Target, tetratricopeptide repeat protein 9A: GLRPPAGDGERASRGASPAGAPNPGRLSEEQSKTVEAIEIDCYNSLAACLLQAELVNYERVKEYCLKVLKKEGENFKALYRSGVAFYHLGDYDKALYYLKEARTRQPTDTNVIRYIQLTEMKLSRCSQREKEAM

Starting nanobody: QVQLQESGGGLVQAGDSLRLSCTTSGSISSFDDMGWFRQAPGEEREFGASIERGGRTYYADSVKGRFTISRDNAKNTVYLQMNSLKAEDTAVYYCAAIRFLRGGGGSVKQYWGQGTQVTVSS

Co-folded model of the target and the binder:
Amino acid sequence: GLRPPAGDGERASRGASPAGAPNPGRLSEEQSKTVEAIEIDCYNSLAACLLQAELVNYERVKEYCLKVLKKEGENFKALYRSGVAFYHLGDYDKALYYLKEARTRQPTDTNVIRYIQLTEMKLSRCSQREKEAM
Amino acid sequence: QVQLQESGGGLVQAGDSLRLSCTTSGSISSFDDMGWFRQAPGEEREFGASIERGGRTYYADSVKGRFTISRDNAKNTVYLQMNSLKAEDTAVYYCAAIRFLRGGGGSVKQYWGQGTQVTVSS
């Protein structure tokens, strides 16, 4: 009929579940944090392995690092490696963004500093602003 | 040990041309990127021009159309042809080279020359 389906509210099963009967598929808060930490470590390790190859698949490095950043946005390794991946893919605007984010986490990291310098070489910072204005 | 040595600097008049050279002690083909930076007194070092292993070139807006970077692999030398020089081009010009390291997690090595003075009088 036209009655809204208020069945959930009408079922009035607001009583608590039986004490001590956890949902068998649910992870505890502690278990969920542990799973997330393992996932982050796995994606970071995959990215690191890819970067050791003779011919690096930077699209895949990017994908794994962005998965880490979705879960842990300030993760230095993922910020840095995202910047490296975008640099070698030719997206220098995004490379610079992630590298500068990495620099705020570890301001003295030599590779971060050098990749920022490299990226700025490719962008020619004045040229980038002029291109956008045109 | 990698060594970069610049030459070709000097004093010239506005409107003149100069060609800078940068010779490497090893094979130039071992570098992923080479280029030129410049530094005027009291200012930060700024990018001028670069050339990648594959030959693609990049220029700062302040020098586009006036400067041309090129290389000669047989002579292990990178050149910067500077035309229509202006007083604001006065600086120490540094050659730089880049090598990306495998197995280093994205590590990069950077090499610098000693610099060569270019002075453009009006």

All structures and binding outcomes described here are computed predictions, not measurements.

## Mutant 1: Y58F, Q110F

In the starting nanobody, Tyr58 of CDR2 rests against target Lys122, and Gln110 of CDR3 grazes target Arg114 and Gln117. With both changed to phenylalanine, the modelled interface improves, and this mutant becomes the parent. Phe58 lies against target Lys122 and Arg125, while Phe110 covers Arg114, Gln117 and Leu118. The rings probably suit leucine and the hydrocarbon stems of the polar residues, although neither mutation can be credited alone.

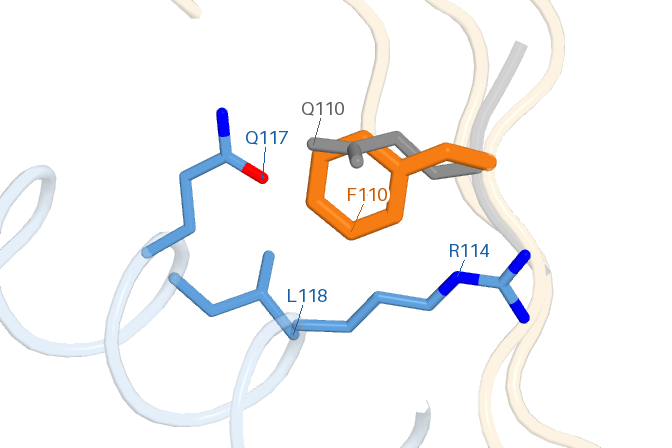
Q110F is shown with the old side chain gray, the new one orange, and target Arg114, Gln117 and Leu118 blue. Each close-up shows one of several predicted models, with close polar atoms joined by dashes; a bond that most other predictions lack is treated as absent in the text.

## Mutant 2: F100W, F110P

Both mutations fall in CDR3, where Phe100 sits among target Tyr87, His88, Tyr115 and Leu118, and Phe110 covers target Arg114, Gln117 and Leu118. The mutant comes out far behind in the prediction. It cannot be placed reliably on the target, so contacts offer no explanation. Tryptophan may be too bulky, or proline may distort the loop.

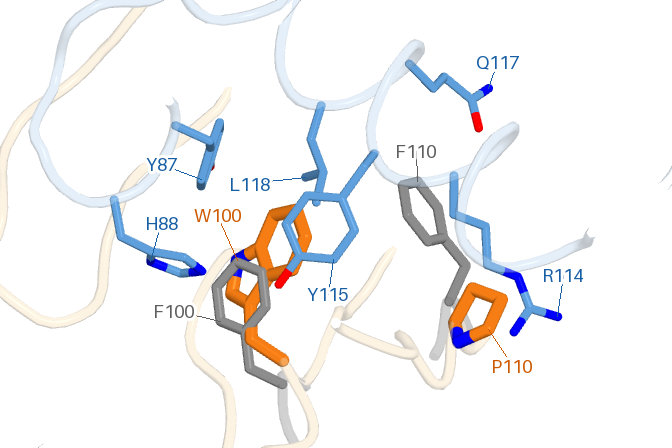
F100W and F110P are laid onto the parent's pose beside target Tyr87, His88, Arg114 and Leu118.

## Mutant 3: S29F, Y59S, K109W

Ser29 of CDR1 has no consistent target contact, Tyr59 of CDR2 makes a backbone hydrogen bond to target Ser124, and Lys109 of CDR3 brushes target Arg114. The combination is expected to enhance affinity and is carried forward as the parent. Phe29 remains unengaged and Ser59 loses the hydrogen bond, but Trp109 packs against target Arg114. Replacing a positive charge with an aromatic face beside arginine plausibly contributes.

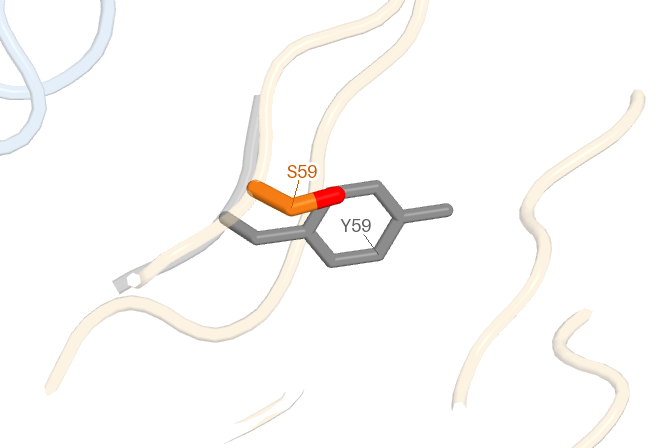
Y59S is shown with no target residue close enough to draw.

## Mutant 4: I98L, G103E

In CDR3, Ile98 contacts target Leu118, and Gly103 skims target Leu51 and Gln52. By the model, this mutant is less likely to bind than the parent. Leu98 keeps its partner, but Glu103 finds none. Binder Arg102 gains contact with target Gln52, while binder Phe110 loses Leu118, suggesting that hydrophobic packing has been disturbed.

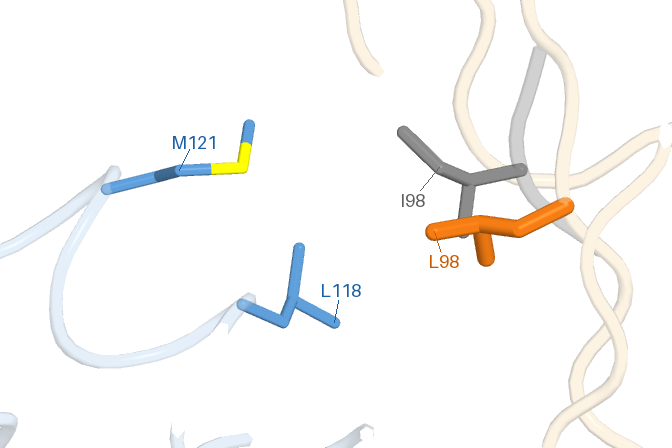
I98L is shown beside target Leu118 and Met121.

## Mutant 5: R56E, F58G

Arg56 of CDR2 hydrogen-bonds to target Tyr92 and lies near the like-charged Lys122, against which binder Phe58 rests. The modelled interface deteriorates sharply. Binder Glu56 and Glu52 gain salt bridges to target Arg129 and Arg125, respectively, but Gly58 hardly reaches the target, and CDR3 loses backbone hydrogen bonds to target Tyr80 and Asn111. The new charge pairs apparently cannot replace the ring and the lost bonds.

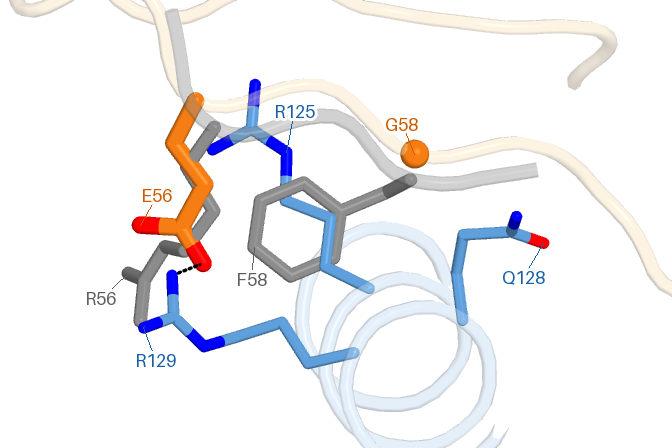
R56E and F58G are shown near target Arg125, Gln128 and Arg129, with the parent laid onto the new pose.

## Mutant 6: D33Q, G103T

Asp33 of CDR1 forms a salt bridge with target Lys122, while Gly103 lightly touches target Leu51 and Gln52. These mutations are expected to reduce affinity substantially. Gln33 makes only glancing contacts, Thr103 makes no stable one, and binder Arg56 loses its bond to target Tyr92. Removing a countercharge for the lysine is a likely cost, though losing glycine may also matter.

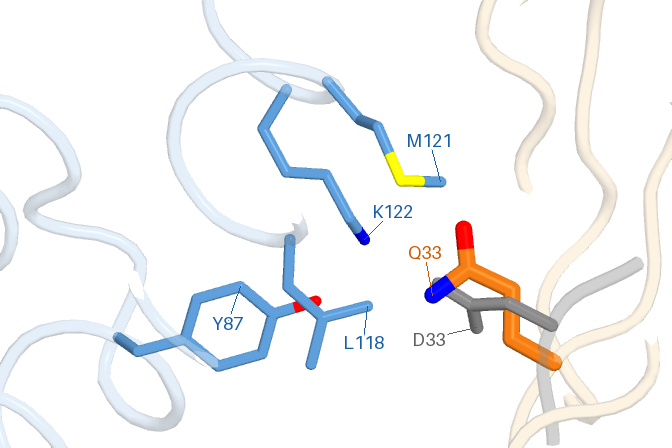
D33Q is shown with target Tyr87, Leu118, Met121 and Lys122.

## Mutant 7: S59Y, S107F, W109Q

Binder Ser59 grazes target Ser124; in CDR3, Ser107 brushes target Tyr80 and Asn111, and Trp109 lies against target Arg114. The prediction puts this mutant behind the parent. Tyr59 regains its backbone hydrogen bond and Phe107 meets target Asn111, but Gln109 scarcely reaches Arg114. Losing the tryptophan packing may outweigh both gains.

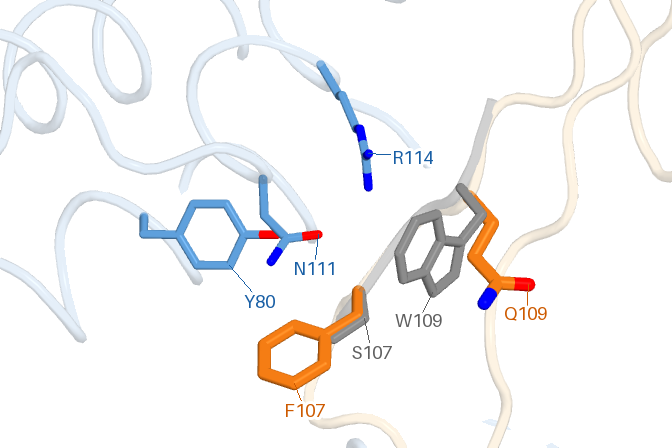
S107F and W109Q are shown near target Tyr80, Asn111 and Arg114.

## Mutant 8: S59Y, I98L, W109L

In the parent, Ser59 just reaches target Ser124, while Ile98 and Trp109 pack against target Leu118 and Arg114, respectively. The model makes the mutant much less likely to bind. Leu98 retains its contact, but Tyr59 only grazes target Arg125 and Leu109 largely leaves Arg114. New CDR3 contacts with target Gln52 and Asn111 do not compensate. Leucine probably substitutes poorly for a flat ring, though the contacts do not explain the size of the drop.

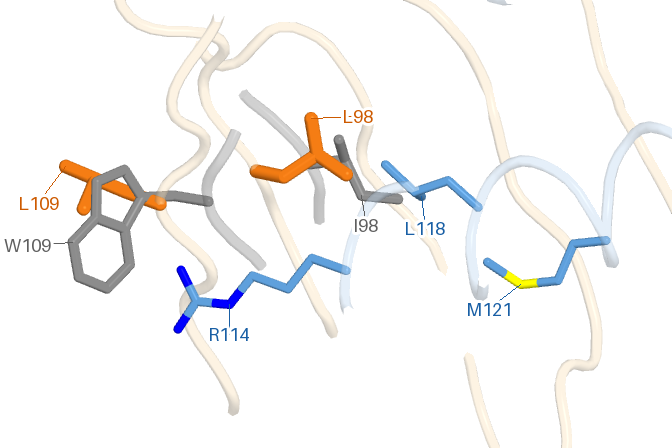
I98L and W109L are shown with target Arg114, Leu118 and Met121.

## Mutant 9: F58L, G105R, G106P

Binder Phe58 rests on target Lys122. In CDR3, Gly105 skims target Leu51, Gln52 and Tyr80, and the Gly106 backbone hydrogen-bonds to target Tyr80 and Tyr115. The modelled interface deteriorates.

In a shifted pose, Leu58 meets target Arg125, Arg105 pairs with target Asp109, and Pro106 packs against target Leu51 and Val84. The loop gains backbone bonds to target Leu51 and Arg81 but loses the one to Tyr115, and binder Arg56 releases target Tyr92. The rearrangement seems to cost more than it returns.

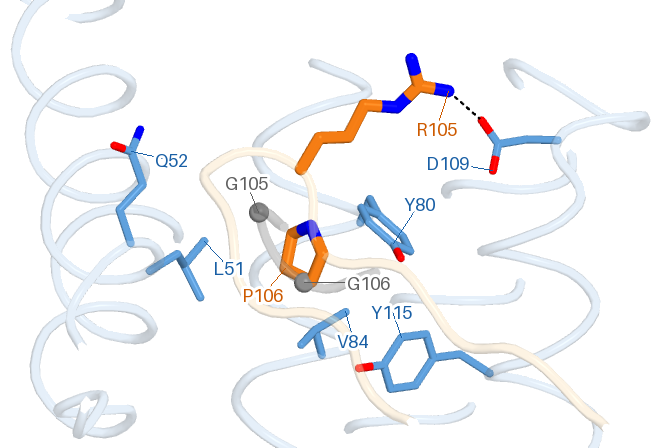
G105R and G106P are shown among target Leu51, Tyr80, Val84, Asp109 and Tyr115.

## Mutant 10: R102S, G104L, W109L

Within CDR3, Arg102 contacts target Glu54, Gly104 brushes target Gln52, and Trp109 covers target Arg114. The mutant comes out behind in the prediction. Ser102 and Leu109 make only marginal contacts, and Leu104 has no consistent partner. The likely cause is that packing is given up with nothing to replace it.

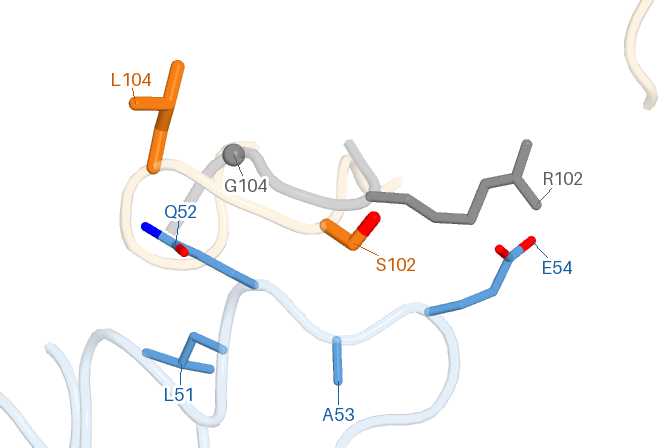
R102S and G104L are shown beside target Leu51, Gln52, Ala53 and Glu54.

## Mutant 11: W109L, F110P

Binder Trp109 and Phe110 both contact target Arg114, with Phe110 extending to Gln117 and Leu118. Replacing the pair is expected to reduce affinity. Pro110 keeps only the arginine contact, and Leu109 is almost disengaged. The smaller side chains probably cover this target helix less well than the rings do.

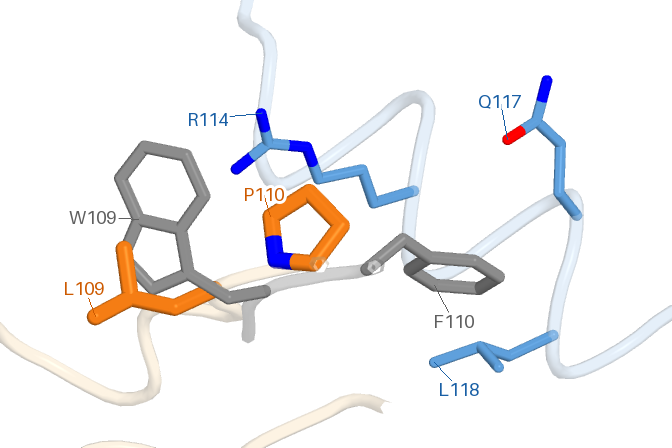
W109L and F110P are shown with target Arg114, Gln117 and Leu118.

## Mutant 12: S50E, F100I

Ser50 of CDR2 grazes target Met121, and binder Phe100 sits against target Tyr87, His88, Tyr115 and Leu118. This mutant falls far behind the parent in the prediction. The pose shifts, and Glu50 forms salt bridges with target Lys122 and Arg125, but Ile100 retains only Leu118. Binder Arg56 and Phe58 also lose target Tyr92 and Lys122, respectively. As in mutant 5, added charge pairs appear unable to offset lost aromatic packing.

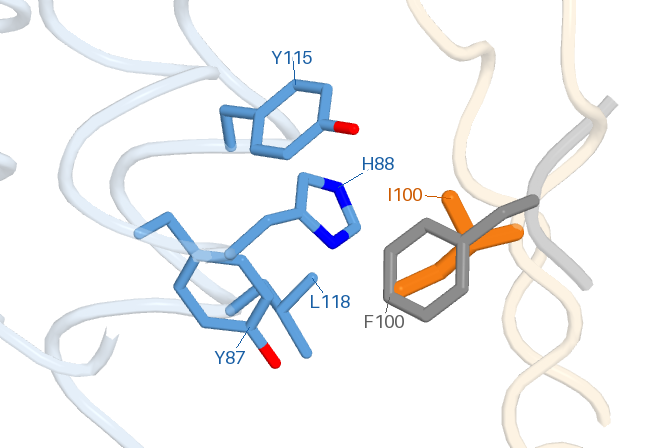
F100I is shown among target Tyr87, His88, Tyr115 and Leu118.

## Mutant 13: F58Y, V108T, F110L

Binder Phe58 contacts target Lys122, and Phe110 covers target Arg114, Gln117 and Leu118. Val108 of CDR3 packs against target Arg114 and Tyr115, with backbone hydrogen bonds to Asn111 and Arg114. Binding becomes far less likely, by the model. No dependable pose emerges, leaving the cause uncertain; a hydroxyl at the valine's packing site and the missing ring at 110 are both candidates.

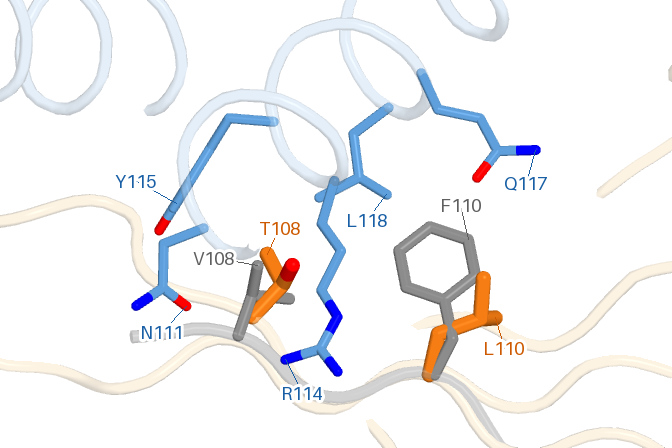
V108T and F110L are laid onto the parent's pose near target Asn111, Arg114, Tyr115 and Leu118.

## Mutant 14: S59H, G103L, F110W

Binder Ser59 brushes target Ser124, Gly103 skims target Leu51 and Gln52, and Phe110 lies across target Arg114, Gln117 and Leu118. The modelled interface deteriorates. Trp110 preserves the packing and adds a hydrogen bond to the target Arg114 backbone, His59 grazes target Arg125, and Leu103 is unengaged. These contacts do not readily explain the loss, although mutants 4 and 6 also replace Gly103 and fall behind.

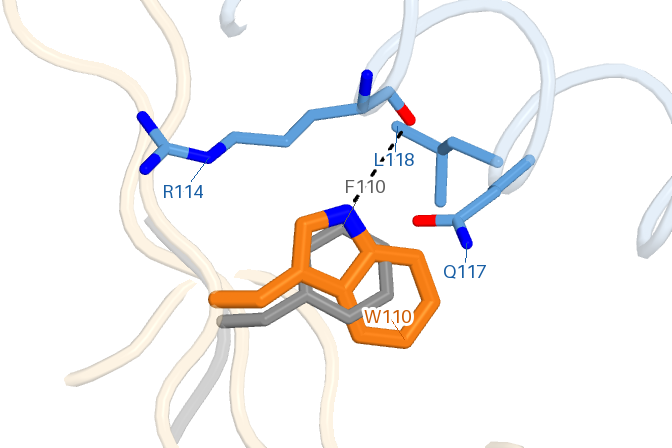
F110W is shown beside target Arg114, Gln117 and Leu118.

## Mutant 15: S50N, G106S, S107P

Binder Ser50 lightly touches target Met121, the Gly106 backbone bonds to target Tyr80 and Tyr115, and Ser107 grazes target Tyr80 and Asn111. A large reduction in affinity is expected. The pose shifts: Asn50 packs against target Met121 and binder Gly103 bonds to target Leu51, but Ser106 loses the glycine's hydrogen bonds and Pro107 makes little contact. Proline may force an unsuitable loop shape, although its effect is not isolated.

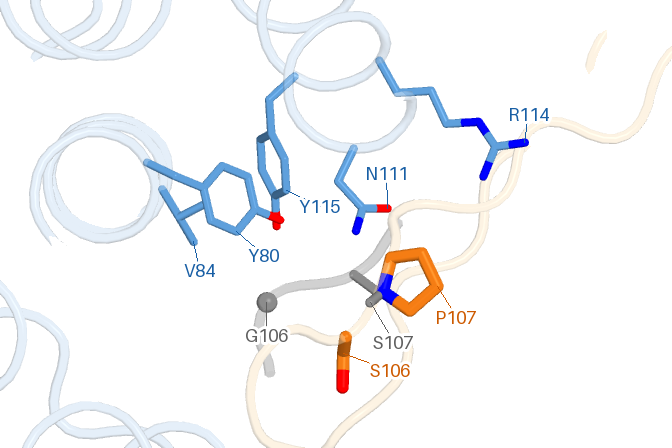
G106S and S107P are shown near target Tyr80, Val84, Asn111 and Tyr115.

## Mutant 16: F100E, V108Q, W109Y

Binder Phe100 contacts target Tyr87, His88, Tyr115 and Leu118; Val108 engages target Asn111, Arg114 and Tyr115; and Trp109 rests on the same arginine. The prediction places the mutant far behind. Its position on the target is too uncertain to assign contacts. Charged and polar groups at 100 and 108 would probably pay a desolvation penalty where nonpolar side chains fit.

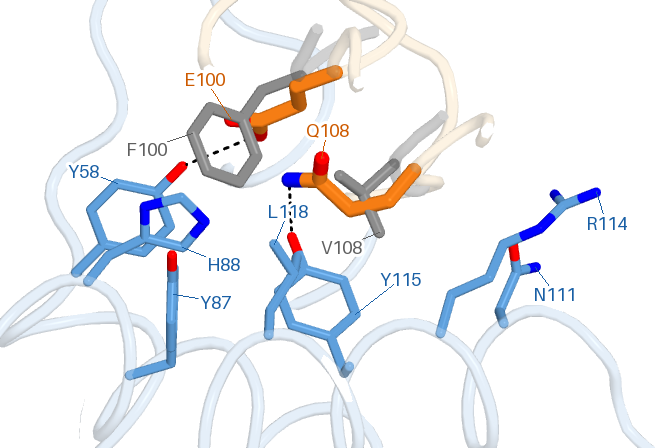
F100E and V108Q are shown with target Tyr87, His88, Asn111, Arg114, Tyr115 and Leu118.

## Mutant 17: G54N, F100Y, G106S

Gly54 of CDR2 has no consistent target contact, Phe100 sits among target Tyr87, His88, Tyr115 and Leu118, and the Gly106 backbone bonds to target Tyr80 and Tyr115. The modelled interface improves, and the mutations are retained.

Asn54 stays unengaged, while Tyr100 keeps the ring contacts and adds a hydrogen bond to target Tyr87. Ser106 gives up the bond to target Tyr115, keeps that to Tyr80, and packs against Tyr80 and Val84. Binder Gly103 and Gly104 gain backbone bonds to target Leu51 and Arg81, and binder Arg56 trades the nearby charge of target Lys122 for Glu130, although Ile98 loses target Leu118. Adding polar bonds while keeping the aromatic packing probably helps. G106S also occurs in mutant 15, so it does not ensure a gain.

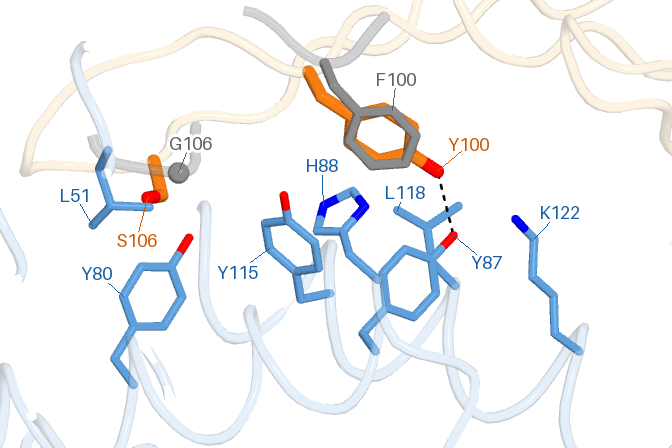
F100Y and G106S are shown among target Leu51, Tyr80, Tyr87, His88 and Tyr115.

## Overall design and target preferences

Mutant 17 is the best design and comes out far ahead of the starting nanobody in the prediction, with a confidently modelled interface. It carries S29F, G54N, Y58F, Y59S, F100Y, G106S, K109W and Q110F.

Final sequence: QVQLQESGGGLVQAGDSLRLSCTTSGSIFSFDDMGWFRQAPGEEREFGASIERNGRTFSADSVKGRFTISRDNAKNTVYLQMNSLKAEDTAVYYCAAIRYLRGGGSSVWFYWGQGTQVTVSS

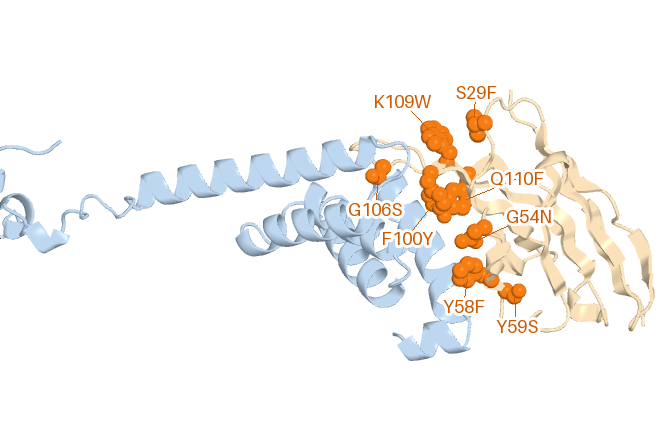
The final complex shows the target in pale blue and the binder in pale orange, with side chains that differ from the start as orange spheres.

Because every mutant combines mutations, preferences at single positions are inferences. The predictions favor aromatic side chains against the target's helices: tyrosine or phenylalanine at binder position 100 for target Tyr87, His88, Tyr115 and Leu118, phenylalanine at 58 for target Lys122 and Arg125, and phenylalanine at 110 for target Arg114 and Leu118. They also favor keeping binder Val108 and Trp109, although the tryptophan is not among the final design's main contacts. Framework Phe37 and Phe47, never varied, cover target Met121.

Around this packing, the favored design pairs binder Asp33 and Glu52 with target Lys122, and sets binder Arg56 and Arg102 against target Glu130 and Glu54. Small residues at binder positions 103 to 107 appear to let the loop hydrogen-bond to target Leu51, Tyr80, Arg81 and Asn111.

The predictions disfavor trading rings for smaller side chains, even when salt bridges are gained. They likewise go against designs with leucine at 98, a side chain at 103, a polar residue at 108, proline at 106, 107 or 110, or no negative charge at 33.